Interviewer: A tyrosine on a target loop sits amid this site, with arginine and lysine side chains nearby. It belongs to a SpoVT-AbrB domain-containing protein from Thalassobacillus, with this sequence: MELEKYRSRQLPKHPVIYMPVKWCRVFGINIGEEVDITCDKRNIFIERANPDSIYNKRYVTEKNAINIPKEIKEELGIEPYQLYSLYIDKKNERFIISLGHLEEPVFN

The starting design is an 86-residue minibinder: LTDKEYRDLKNKLLAKAKANGLTQDEAEELVQEVHQEADMQGHDPYAGLTVEEYDRKLQKAFKVLFKQWKKEKKRNGGKSPKFGNN

Folding the sequences together gives this model.
Amino acid sequence: MELEKYRSRQLPKHPVIYMPVKWCRVFGINIGEEVDITCDKRNIFIERANPDSIYNKRYVTEKNAINIPKEIKEELGIEPYQLYSLYIDKKNERFIISLGHLEEPVFN
Amino acid sequence: LTDKEYRDLKNKLLAKAKANGLTQDEAEELVQEVHQEADMQGHDPYAGLTVEEYDRKLQKAFKVLFKQWKKEKKRNGGKSPKFGNN
């Protein structure tokens, strides 16, 4: 199985992404630590921070959530209450946020 | 709220969920849903709230979501439901 769709939902007005706590534990993503956040045309990717990378980094809050960087909000045109689907990418140990109502993420 | 106050309230909800028979994983998922519900209720749902006011908001949301969780678990043959999978 390549990807597991975990949930579909609206972002809050202040867009934060809630990462499933179980999978944070599996991927080694801990409260109080940073994650790397990247995007492509329609997806946001969240993974354990590589401290040597230049990628946007955000602090994991006590809610196991991260704030979406302004640059990514602007690039993807994220609106208040934007619909999204969260996928578990076990192979790459990351979360994929697909904006819109696609059954699977559209890469590139 | 401070990080400590936030953490204390989170741990209180986790303990409540586990006292009601939820596993640790189930409790963590439900409590995250409670926090997410509170965030969806307004532009800045925590501005100016005391710890006691925020606790009351979380407890109210917990009551509703736990009742919903129990109904969904019965419909799912006793298996833990996933919130937000519509």

How should we read the swaps made in it?

Designer: All structures and binding outcomes here are computed estimates, and none has been measured. Each round is compared with the working design, the best so far, which changes only when a variant scores above it.

Interviewer: What does Asp39Thr do?

Designer: Asp39, on the binder's second helix, rests against that tyrosine, target Tyr18, hydrogen-bonds to it and forms a salt bridge with target Lys63. The swap is predicted to weaken binding. No reliable pose emerges, but losing the negative charge is a plausible cause.

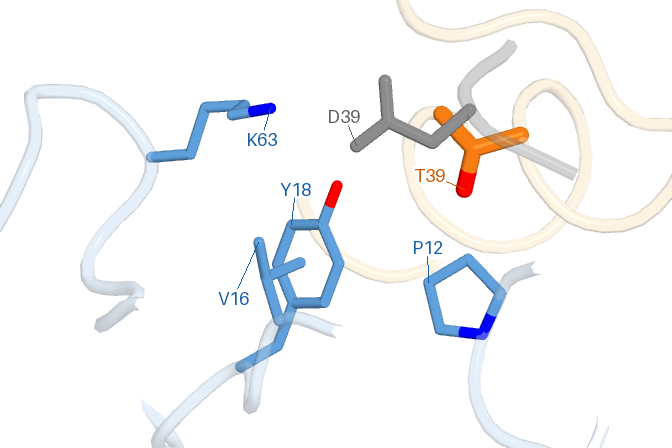
Asp39Thr, with the old side chain gray, the new one orange, and target Pro12, Val16, Tyr18 and Lys63 blue. Only one of the repeated predictions is pictured each time, with dashes for its possible hydrogen bonds; the text follows the consensus of the predictions, so the two can differ.

Interviewer: And Gln36Lys+Tyr46Gln?

Designer: Gln36, on the same helix, hydrogen-bonds to target Arg9 and lies against it and Tyr18. Binder Tyr46, in a loop, has no lasting contact. Predicted binding is greatly reduced, and the binder's placement is uncertain. Lysine may repel Arg9, though the swaps aren't separated.

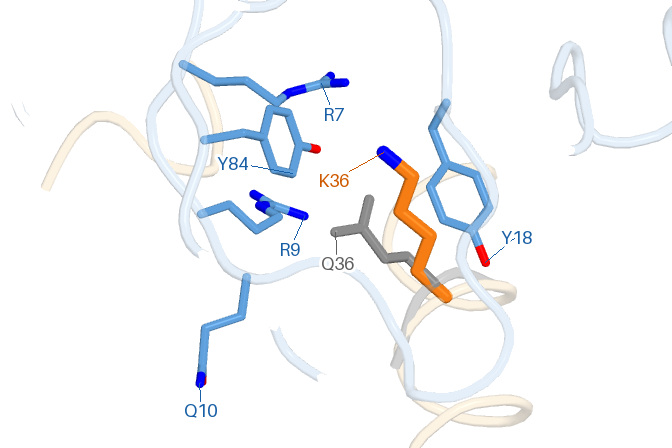
Gln36Lys, overlaid on the earlier pose, with target Arg7, Arg9, Gln10, Tyr18 and Tyr84.

Interviewer: What about Glu28Asp?

Designer: Glu28, earlier on the second helix, touches target Val21 and pairs with target Arg25. Aspartate scores above it and enters the working design. Both contacts persist, so the shorter acid may hold the salt bridge with less flexibility. Elsewhere, binder Tyr54 gains a hydrogen bond to target Lys63, while binder Asp39 loses its packing against target Tyr18.

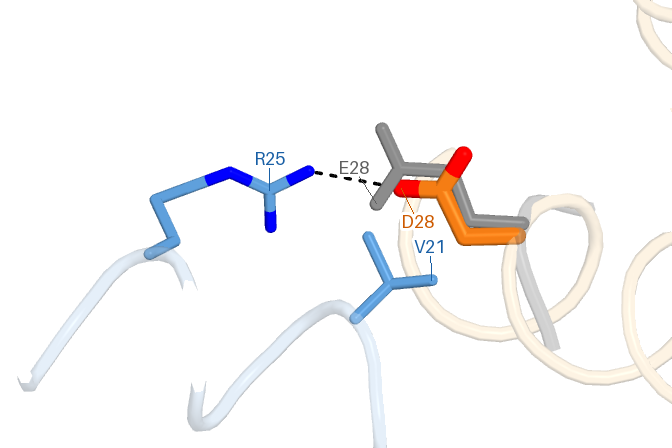
Glu28Asp beside target Val21 and Arg25.

Interviewer: How does Gly84Asp fare?

Designer: Gly84, in the binder's tail loop, only grazes target Ser8 and Arg9. Predicted binding is unchanged, so glycine stays. Aspartate meets target Arg7 and hydrogen-bonds to the backbone of target Ser8, without evident benefit.

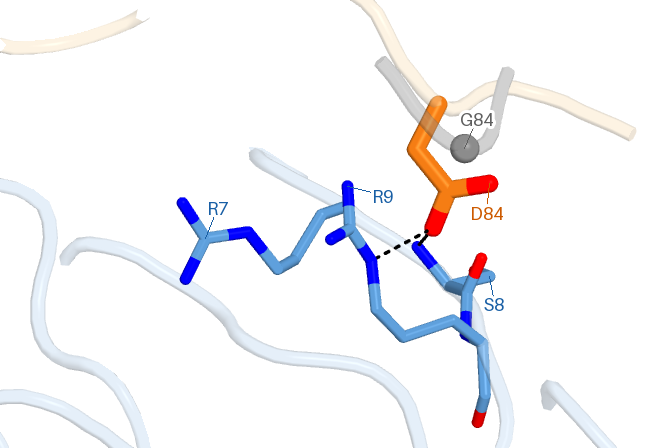
Gly84Asp with target Arg7, Ser8 and Arg9.

Interviewer: And next door, Phe83Arg?

Designer: The backbone of Phe83 hydrogen-bonds to target Arg9. The variant scores about level. Arginine finds no stable partner, but binder Asp39 and Met40 pick up target Pro12 and Gln10 respectively, perhaps compensating.

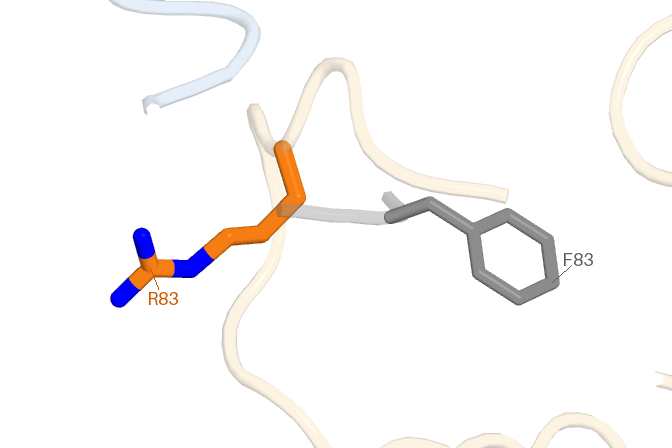
Phe83Arg, with the old binder overlaid on the new pose and no target residue near enough to draw.

Interviewer: What happens with Glu29Leu+Lys82Asn?

Designer: Glu29, on the second helix, hydrogen-bonds to target Tyr6. Lys82, in the tail, leans on that ring and pairs with target Glu4. The modelled interaction gets weaker. Both replacements merely brush the target, and binder Gln32, His35 and Gln36 lose contacts too. Either swap could be responsible.

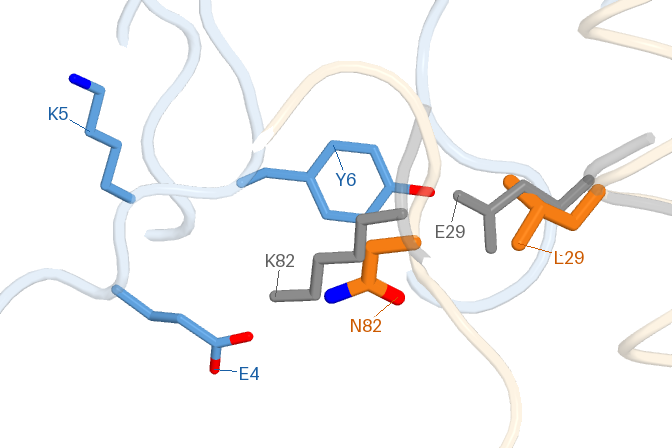
Glu29Leu+Lys82Asn near target Glu4, Lys5 and Tyr6.

Interviewer: And Gln36Leu+Tyr46Asp?

Designer: Gln36 still lies against target Arg9 and Tyr18, hydrogen-bonding to the arginine, and binder Tyr46 has no regular partner. This pair comes out ahead in the prediction and is carried forward. Leucine gives up the hydrogen bond but contacts target Arg7, Arg9 and Tyr18, and neighbouring binder residues add packing. Since Asp46 stays unengaged, leucine seems the likelier contributor, though nothing isolates it.

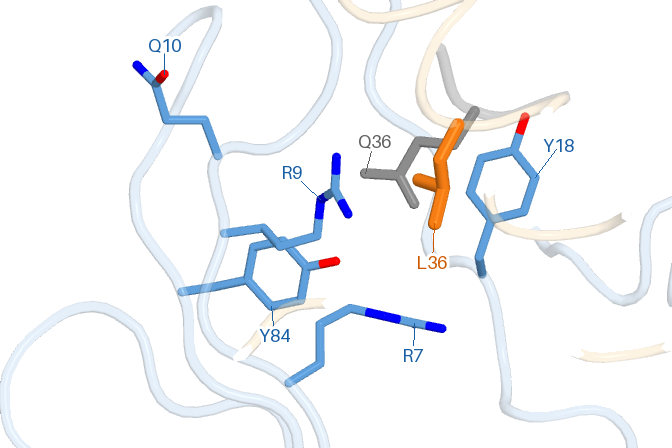
Gln36Leu among target Arg7, Arg9, Gln10, Tyr18 and Tyr84.

Interviewer: What does Leu36Tyr do from there?

Designer: Leucine sits against target Arg7, Arg9 and Tyr18. Tyrosine is predicted to strengthen binding and joins the working design. It nestles among target Arg9, Pro12 and Tyr18 and hydrogen-bonds to the backbone of target Gln10. A broad ring with a polar tip apparently suits this spot.

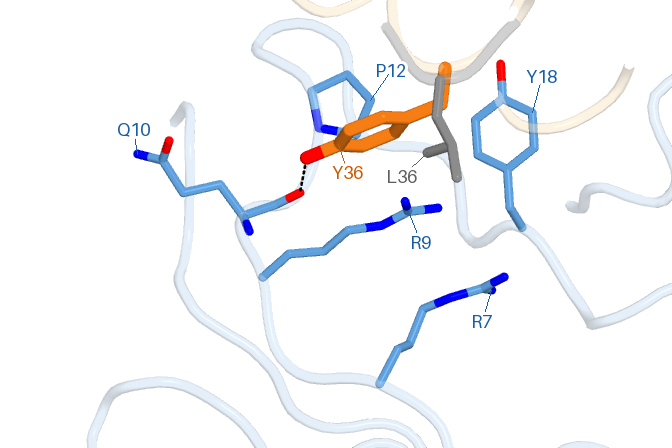
Leu36Tyr with target Arg7, Arg9, Gln10, Pro12 and Tyr18.

Interviewer: How about Asp28Ala?

Designer: Asp28 touches target Val21 and forms a salt bridge with target Arg25. Alanine scores below it. The valine contact survives but the bridge goes, as does a backbone hydrogen bond from binder His35 to target Tyr18. That suggests the charge matters, and shortness alone is not enough.

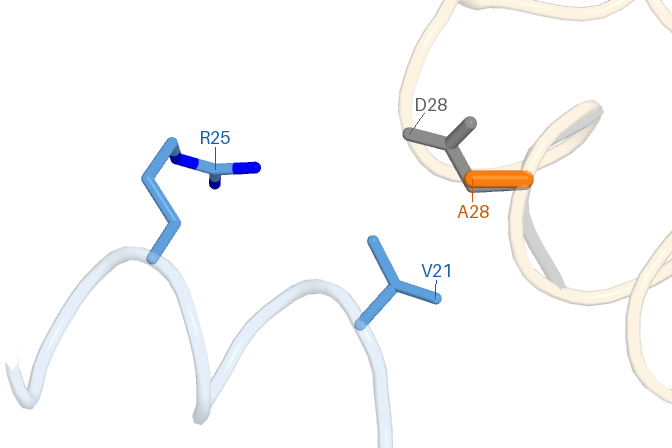
Asp28Ala beside target Val21 and Arg25.

Interviewer: And Arg7Gln, on the binder's first helix?

Designer: The binder's Arg7 lies along target Glu62 and pairs with its charge. Predicted binding is essentially unchanged, so arginine remains. Glutamine keeps the packing and makes a hydrogen bond, which might substitute for the salt bridge.

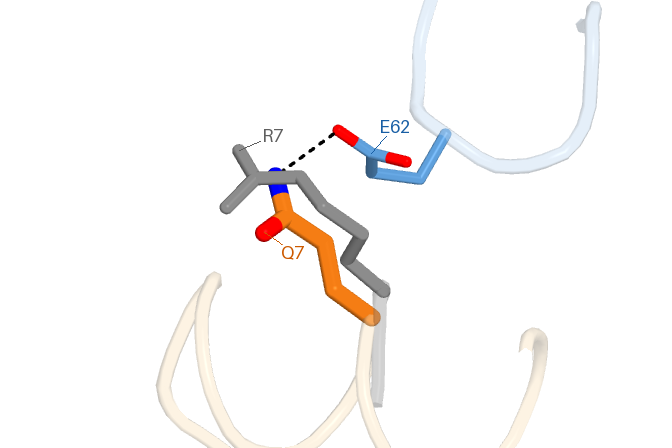
Arg7Gln facing target Glu62.

Interviewer: What about Arg7Val?

Designer: It replaces the same partner of target Glu62, and it also comes out level in the prediction. Valine only rests against the glutamate, so a polar interaction from this position seems dispensable.

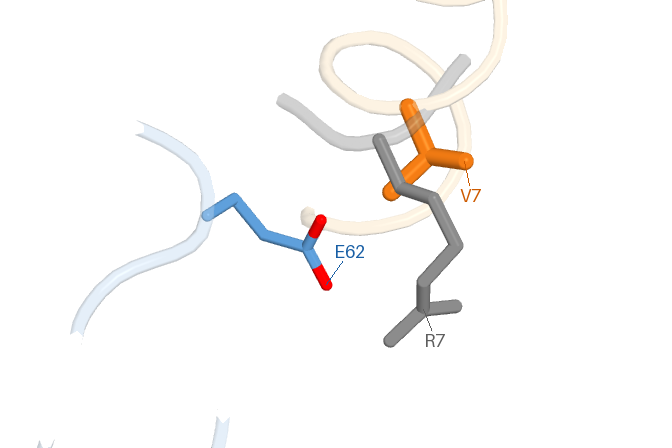
Arg7Val facing target Glu62.

Interviewer: How does Tyr36Gln+Gly84Lys compare?

Designer: Tyr36 engages target Arg9, Gln10, Pro12 and Tyr18, while Gly84 now shares a backbone hydrogen bond with target Ser8. The modelled interaction gets much weaker. Glutamine bonds to Arg9 and touches Tyr18 but misses Pro12 and Gln10. Lysine holds nothing steadily, and binder Glu29 and His35 lose contacts. Both swaps may contribute.

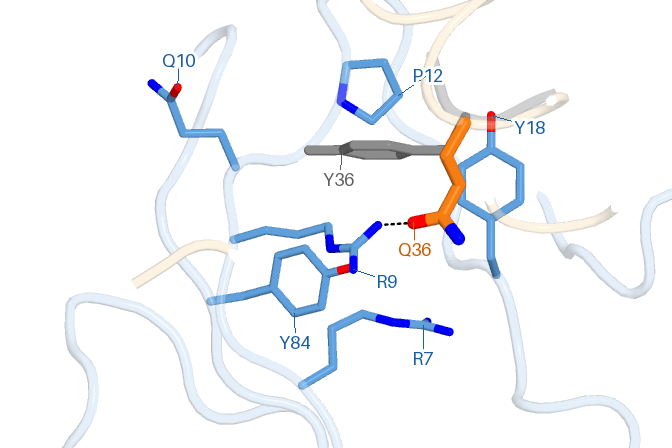
Tyr36Gln with target Arg7, Arg9, Gln10, Pro12, Tyr18 and Tyr84.

Interviewer: And Lys82Trp?

Designer: Lys82 pairs with target Glu4 and leans on target Tyr6. Predicted binding is reduced. Tryptophan hardly reaches that tyrosine, and binder Gly84 loses its bond to target Ser8, although binder Glu33 gains a bridge to target Arg7. Lysine's charge probably helps tether the tail.

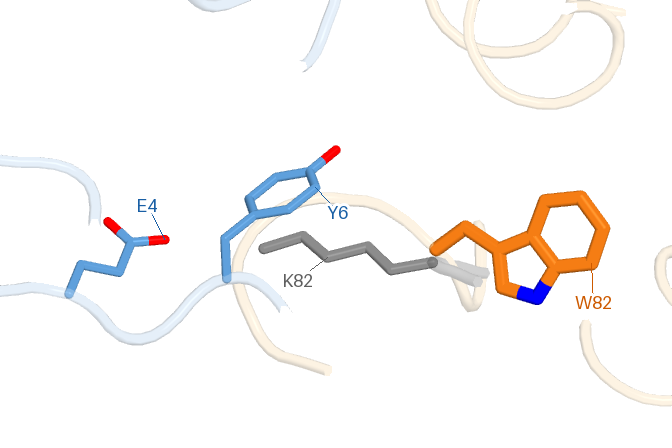
Lys82Trp near target Glu4 and Tyr6.

Interviewer: What comes of Glu33Lys+Tyr54Phe?

Designer: Glu33, on the second helix, forms a salt bridge with target Arg9. Tyr54, on the third, just skims target Lys63. The variant falls far behind in the prediction and has no trustworthy pose. Reversing the charge beside Arg9 is the likelier cause, but the phenylalanine can't be excluded.

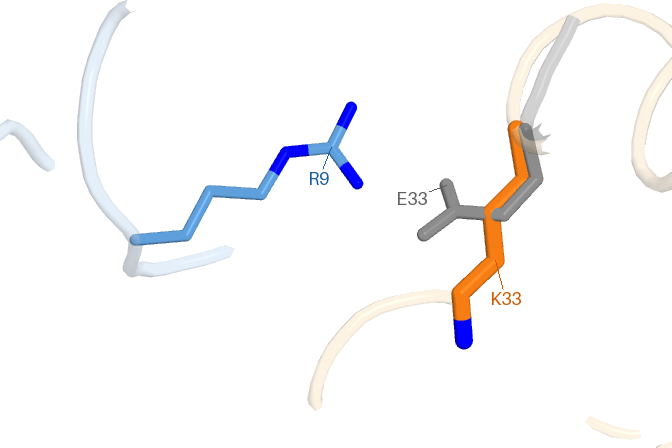
Glu33Lys, overlaid on the earlier pose, beside target Arg9.

Interviewer: And Gln32Ser+Gly84Leu?

Designer: Gln32, on the second helix, lies against target Tyr18 and hydrogen-bonds to the target backbone at Met19 and Lys63. Gly84 bonds to target Ser8. The pair is predicted to weaken binding sharply. Those bonds vanish, serine scarcely meets Tyr18, and leucine finds no lasting contact. Serine is probably too short to span the gap, though its share of the loss is unknown.

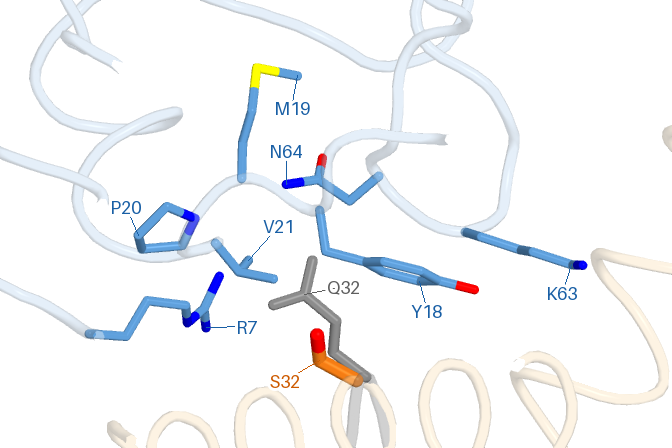
Gln32Ser with target residues including Tyr18, Met19 and Lys63.

Interviewer: What does His35Phe do?

Designer: His35, on the second helix, sits against target Tyr18 and Lys63, with its backbone hydrogen-bonded to the tyrosine. Predicted binding is improved, and the swap is kept. Phenylalanine touches the same residues without that bond. The contacts alone don't explain the gain, but a less polar ring may better suit the tyrosine's ring and the lysine's carbon chain.

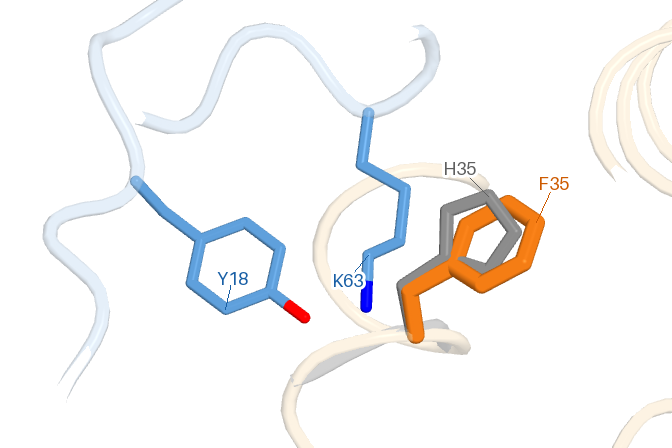
His35Phe against target Tyr18 and Lys63.

Interviewer: And Tyr36Gln alone?

Designer: Tyr36 still contacts target Arg9, Pro12, Tyr18 and the Gln10 backbone. Glutamine scores below it. It again bonds to Arg9 and touches Tyr18 while missing the others, which supports a role for tyrosine's reach. The drop is smaller than when Gly84Lys accompanies it, although the working designs differ.

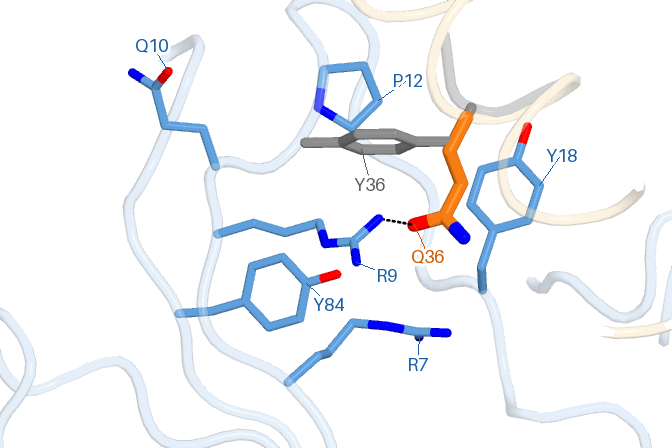
Tyr36Gln among target Arg7, Arg9, Gln10, Pro12, Tyr18 and Tyr84.

Interviewer: Which design ranks highest overall?

Designer: The one carrying Glu28Asp+His35Phe+Gln36Tyr+Tyr46Asp. It scores far above the start, with a confidently predicted interface. Its sequence is: LTDKEYRDLKNKLLAKAKANGLTQDEADELVQEVFYEADMQGHDPDAGLTVEEYDRKLQKAFKVLFKQWKKEKKRNGGKSPKFGNN

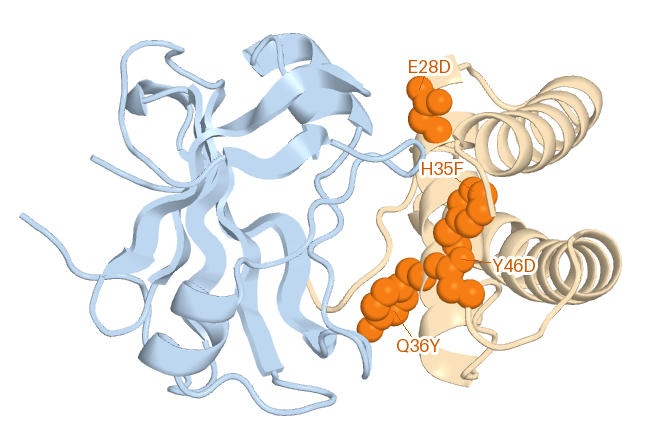
The whole final complex, with the target pale blue, the binder pale orange and side chains that differ from the start as orange spheres.

Interviewer: So what does this target want from a binder?

Designer: The predictions favor a helix that gathers around target Tyr18. On the binder, that means phenylalanine at 35, tyrosine at 36 for packing plus a hydrogen bond, and probably glutamine at 32 to reach the target backbone. They also favor acids facing the target's positive charges: aspartate at 28 for Arg25, aspartate at 39 for Lys63 and, less certainly, glutamate at 33 for Arg9. In the tail, lysine at 82 suits target Glu4.

Binder position 7 tolerates glutamine or valine, 83 accepts arginine, and 84 accepts aspartate. The predictions argue against neutralizing 28 or 39, putting glutamine at 36, or replacing Lys82 with tryptophan. Judging only from paired swaps, they also disfavor a positive charge at 33 or 36 and a short side chain at 32.